Target, a flavin reductase-like domain-containing protein from Actinomycetes: MLDTDTFRKVFGSFPTPVAIVTALGSDGEPAGFTCNAFSAVSAAPPLLLLCAGKGSRTLSAILSSGAFAMNFVAHRGRDTALAFAGKTQRKFDGVPWRGGLAGVPVLTEDAVAYAGCTLVETVEAGDHLLLIGRIEESETFAGAAALYQRGEFGRWEPDRRLAVQH

Starting minibinder, 77 residues: SSEEAKKEREKAYKEVVKELKSLIKKAEKKGSEDSKEKKELYEAILANLQANYPRIANKSINPLYALKSELKWLEEQ

The site comprises a target helix running from Arg57 to Ser65, the loop before it around Lys54 and Gly55, and neighboring strands bearing Leu24 and Leu119 to Glu124. The binder meets it with its second and third helices and their connecting loop. All structures and binding changes here are computed predictions, not measurements. Each mutant is compared with the template, the best binder so far.

## Mutant 1: A44V and N48Y

In the binder's second helix, Ala44 grazes target Ser26, while Asn48 hydrogen-bonds to target Ser64 and the backbones of Leu24 and Ala61. Following these replacements, the binder is predicted to bind far less tightly. No reliable pose emerges. Tyrosine probably cannot reproduce the compact amide's bonds, though Val44 may share the blame.

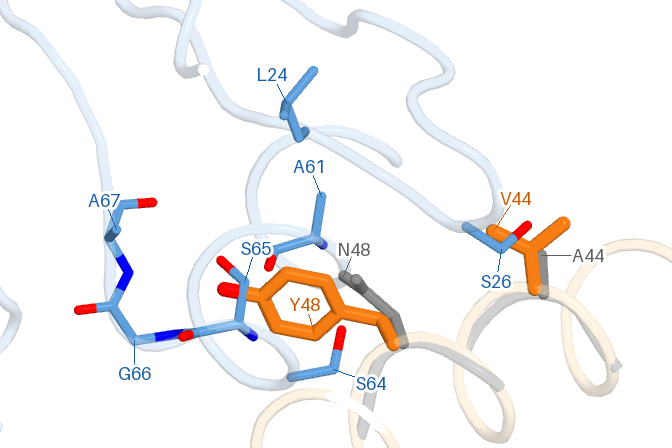
A44V and N48Y laid onto the template's pose near target Leu24, Ser26, Ala61 and Ser64, with old side chains gray, new ones orange and target residues blue. Only one of the repeated predictions is pictured each time, with dashes for its possible hydrogen bonds; the text goes by what most predictions agree on, which may be fewer bonds.

## Mutant 2: R55K and A66V

Arg55, in the second helix, hydrogen-bonds to the backbone of target Ser65. Ala66, in the third, rests on target Leu63 and Thr122. When the pair is modeled, the complex is greatly destabilized. Lys55 makes no lasting contact, and Val66 additionally reaches target Leu129. The lost bond, crowding by valine, or both could be responsible.

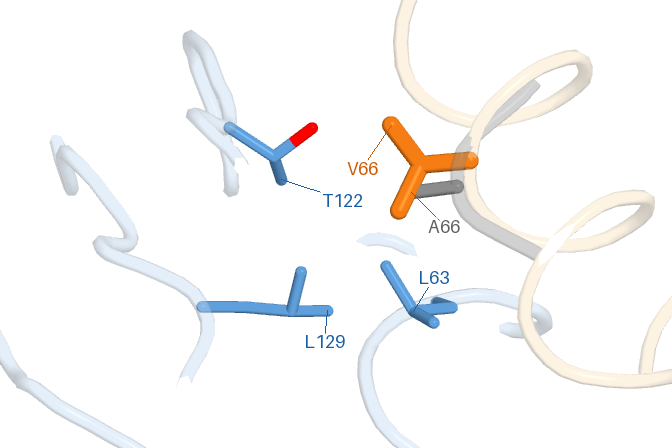
A66V beside target Leu63, Thr122 and Leu129.

## Mutant 3: E70F

Glu70, in the third helix, lies against target Lys54 and Leu63 and hydrogen-bonds to the Gly55 backbone. The model flags a loss of affinity. Phe70 packs against target Leu59, Ser60 and Leu63 but leaves the loop, and binder Ser69 loses its bond to target Glu124. The rigid ring seems to gain helix contact at the expense of other interactions.

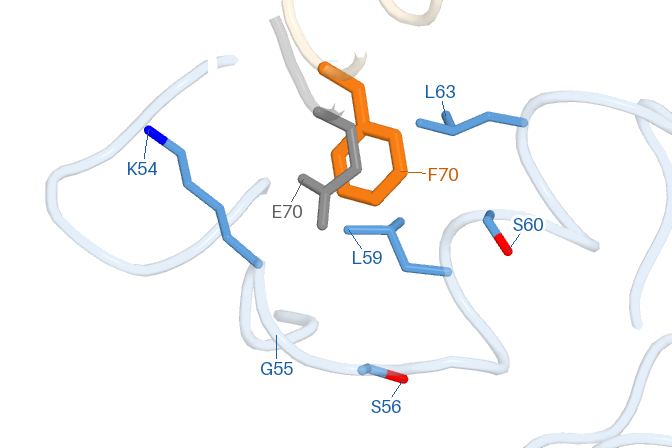
E70F among target Lys54, Gly55, Leu59, Ser60 and Leu63.

## Mutant 4: K59D and L67I

Lys59, in the binder's loop, sits near the like-charged target Arg134. Leu67, in the third helix, touches target Leu63 and Ser64. Predicted binding is essentially flat, so the template stays. Asp59 finds no steady partner, Ile67 retains only target Leu63, and the pose shifts. Contacts gained and lost along the second helix may cancel.

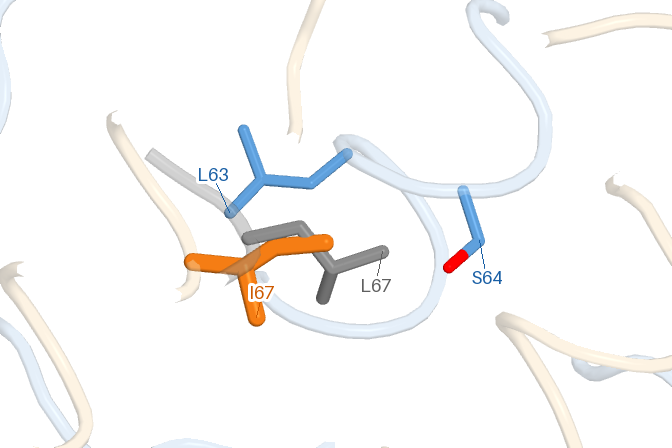
L67I beside target Leu63 and Ser64.

## Mutant 5: A66N and E70A

Ala66 and Glu70 both touch target Leu63, and Glu70 also holds the Lys54–Gly55 loop. Incorporating these replacements is expected to reduce affinity sharply. The model cannot place the binder with confidence. Alanine is probably too short to reach the loop, and asparagine may crowd position 66, but their effects cannot be separated.

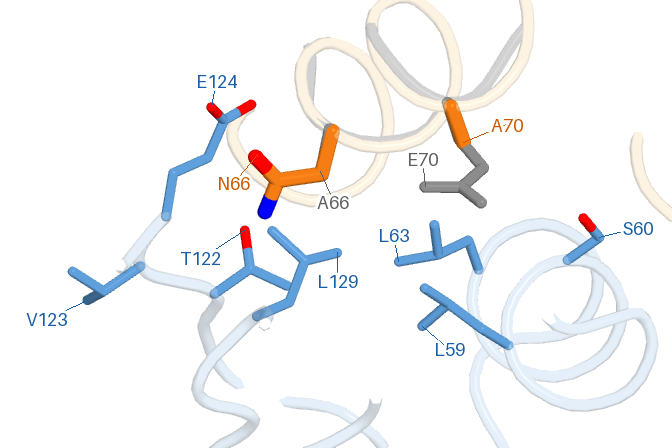
A66N and E70A laid onto the template's pose near target Leu63, Thr122 and Glu124.

## Mutant 6: E70T

Here Glu70 alone changes, the residue bridging target Leu63 and the loop. The expectation is that E70T weakens binding greatly. No dependable pose results. Threonine is short and β-branched, so it probably cannot span the gap, and it also favors helices less than glutamate does.

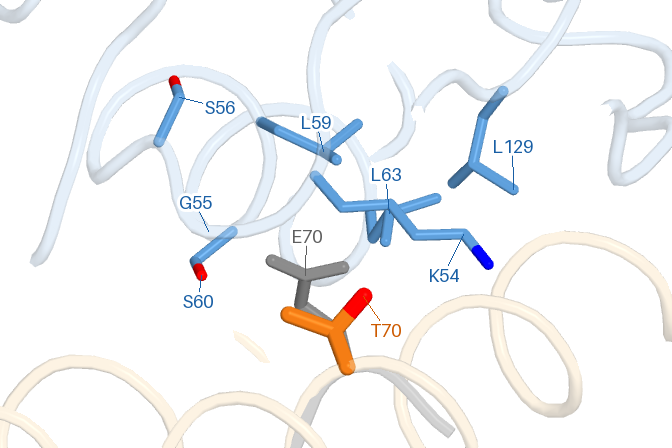
E70T laid onto the template's pose near target Lys54, Gly55 and Leu63.

## Mutant 7: E70S and L74T

Glu70 and Leu74, one helical turn apart, both contact target Gly55. With these replacements, the binder is predicted to bind much less tightly. Ser70 only brushes target Leu63, Thr74 makes no steady contact, and binder Trp73 loses target Gly55. Shortening both side chains apparently loosens this end of the interface.

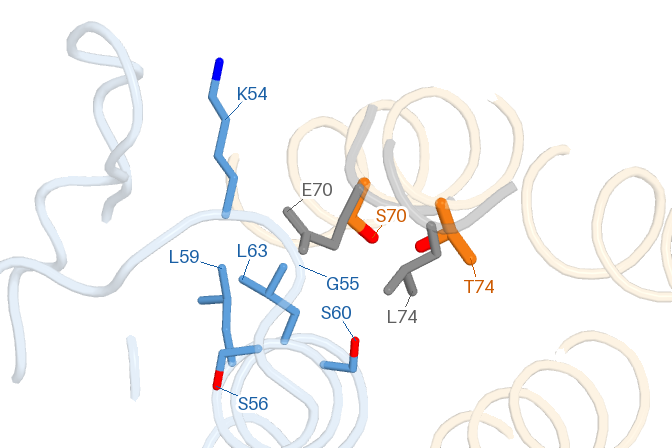
E70S and L74T near target Lys54, Gly55 and Leu63.

## Mutant 8: I45Y

Ile45, in the second helix, packs against target Ser60. When I45Y is modeled, the complex is strongly destabilized. The binder has no trustworthy placement, perhaps because a large ring does not fit between the closely apposed helices.

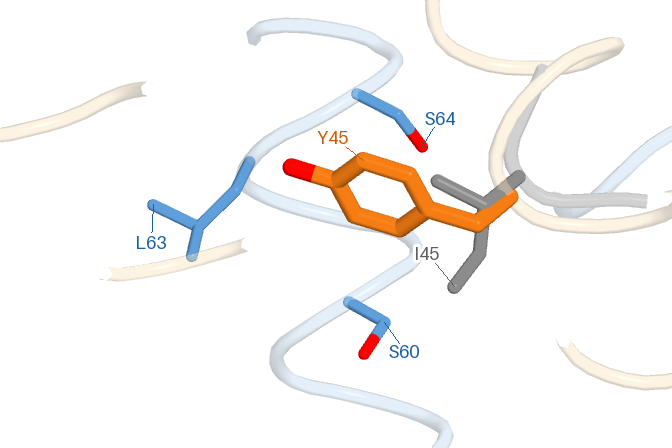
I45Y laid onto the template's pose near target Ser60, Leu63 and Ser64.

## Mutant 9: W73Y

Trp73, late in the third helix, covers target Lys54 and Gly55. The model flags a gain in affinity, and this mutant becomes the template. Tyr73 touches the same two residues, so the contacts do not explain the gain. The smaller ring may simply sit more comfortably against the loop.

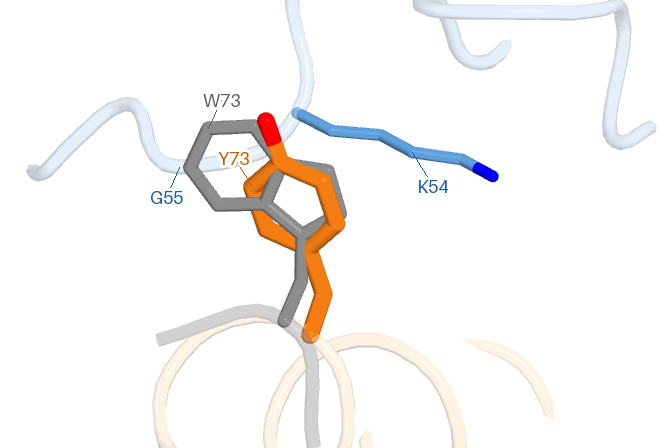
W73Y beside target Lys54 and Gly55.

## Mutant 10: I45M

Ile45, which meets target Ser60, is exchanged for an unbranched side chain. Predicted binding is down. Met45 still touches target Ser60, but binder Leu49 no longer packs on target Ser64, nor binder Ala66 on target Leu63. Together with I45Y, this suggests that compact isoleucine lets its neighbors seat properly.

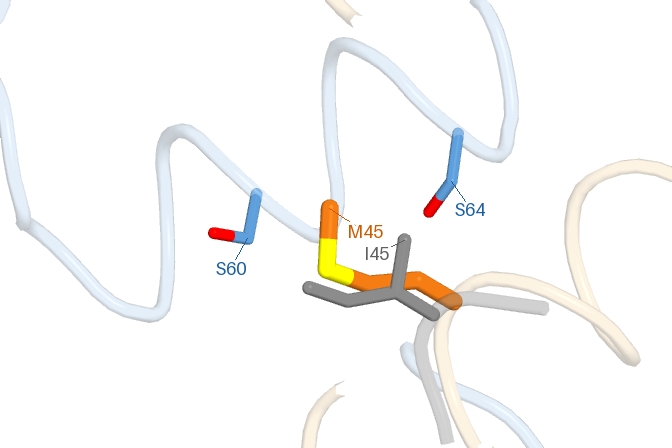
I45M beside target Ser60 and Ser64.

## Mutant 11: P63V

Pro63, near the start of the third helix, rests on target Leu119 and Thr122. Incorporating P63V is not expected to alter affinity appreciably, and the template keeps proline. Val63 holds only target Leu119, and binder Ala66 loses target Leu63. A small nonpolar side chain appears sufficient here.

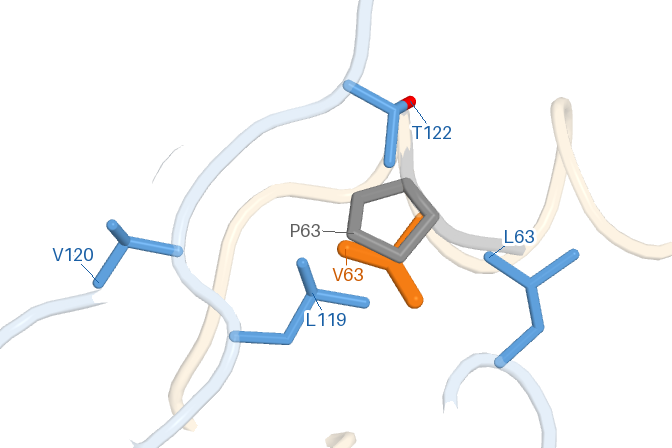
P63V near target Leu63, Leu119 and Thr122.

## Mutant 12: R55E

Arg55 bonds to the backbone of target Ser65 and lies across Gly66 and Ala67. The expectation is that R55E weakens binding. Glu55, like lysine earlier, makes no stable contact. This suggests that arginine's reach and hydrogen-bonding guanidinium group matter beyond its charge.

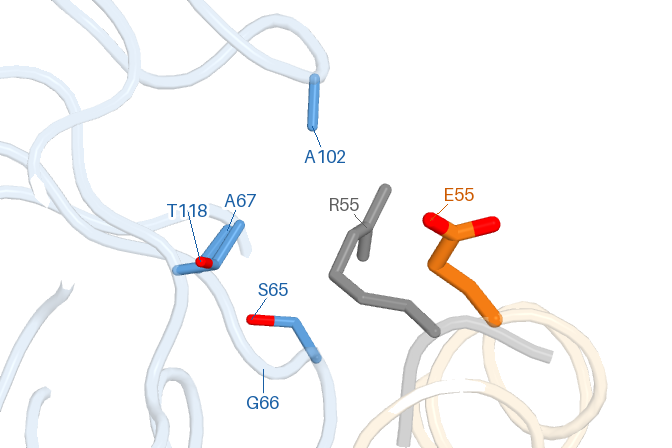
R55E near target Ser65, Gly66 and Ala67.

## Mutant 13: S35A and L74I

Ser35, in the second helix, has no steady target contact, whereas Leu74 packs against target Gly55. Following these replacements, the binder is predicted to bind far less tightly. No convincing pose is found. As the interface residue, Ile74 is the likelier cause, being β-branched like Thr74, but neither is tested alone.

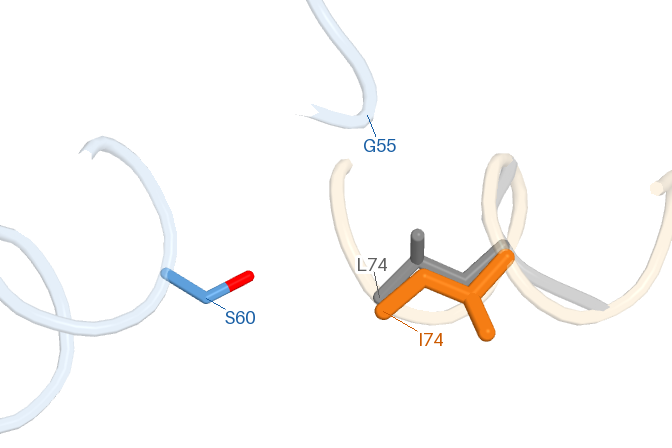
L74I laid onto the template's pose near target Gly55 and Ser60.

## Mutant 14: I56V and N62S

Ile56 ends the second helix against target Ser64 and Ser65. Asn62 begins the third, bonding to target Glu121 and, through its backbone, to Thr122. When the pair is modeled, the complex is stabilized, and both replacements enter the template. Val56 keeps the same partners, while Ser62 retains the bonds and adds others to the side chain and backbone of target Thr122. A short hydroxyl plausibly suits this strand edge, though valine may also contribute.

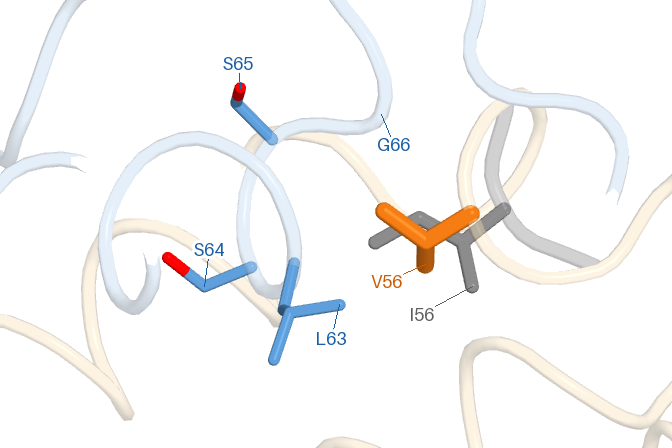
I56V beside target Ser64 and Ser65.

## Mutant 15: A66S

Ala66 sets its methyl group against target Leu63 and Thr122. The model flags a large loss of affinity. Ser66 gains a hydrogen bond to target Thr122, but binder Arg55 and Val56 lose contacts with target Ser65, and binder Leu49 loses its backbone bond to target Ser64. With these surroundings, accommodating the hydroxyl seems to disturb the second helix.

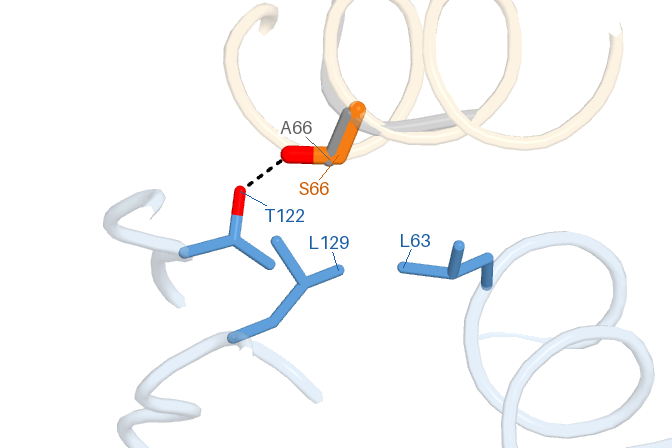
A66S among target Leu63, Thr122 and Leu129.

## Mutant 16: A66S and E70L

Ala66 and Glu70, which share target Leu63, change together. Predicted binding is about level with the template, which is retained. Ser66 now bonds to target Thr122 and Glu124, and Leu70 packs against target Lys54, Leu59, Ser60 and Leu63, although binder Leu74 loses target Gly55. Comparison with A66S alone shows that E70L offsets the predicted penalty, perhaps through broader packing that still reaches the loop. Whether it would help beside Ala66 is untested.

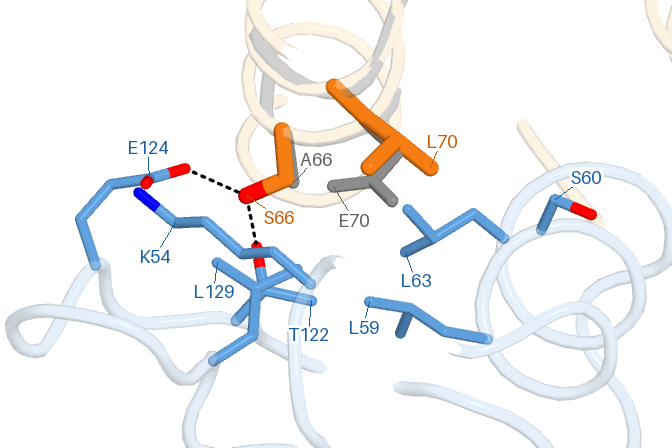
A66S and E70L among target Lys54, Leu59, Leu63, Thr122 and Glu124.

## What the target favors

The best design is mutant 14, carrying I56V, N62S and W73Y. It has a confidently modeled interface and is predicted to bind far better than the starting binder.

Final sequence: SSEEAKKEREKAYKEVVKELKSLIKKAEKKGSEDSKEKKELYEAILANLQANYPRVANKSISPLYALKSELKYLEEQ

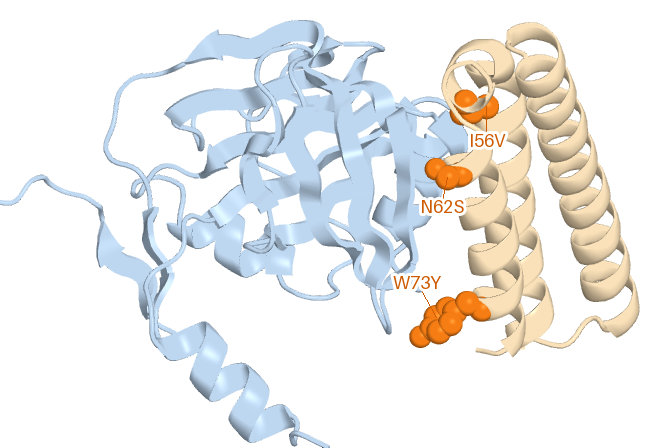
The final complex, with the target pale blue, the binder pale orange and side chains that differ from the start as orange spheres.

Along the target helix, the predictions favor a binder with compact Ile45, hydrogen-bonding Asn48 and long, backbone-binding Arg55. At the target strand, they favor Ser62 in combination with Val56, a small nonpolar residue at 63, and alanine at 66 unless leucine at 70 accompanies a serine there. Toward the target loop, they favor a side chain at 70 that reaches both target Lys54 and Leu63, tyrosine over tryptophan at 73, and probably leucine at 74.

They disfavor tyrosine or methionine at 45, glutamate at 55, and short residues or phenylalanine at 70. Tyrosine at 48, lysine at 55, valine or asparagine at 66, and β-branched residues at 74 are also suspect, although each is seen only alongside another replacement.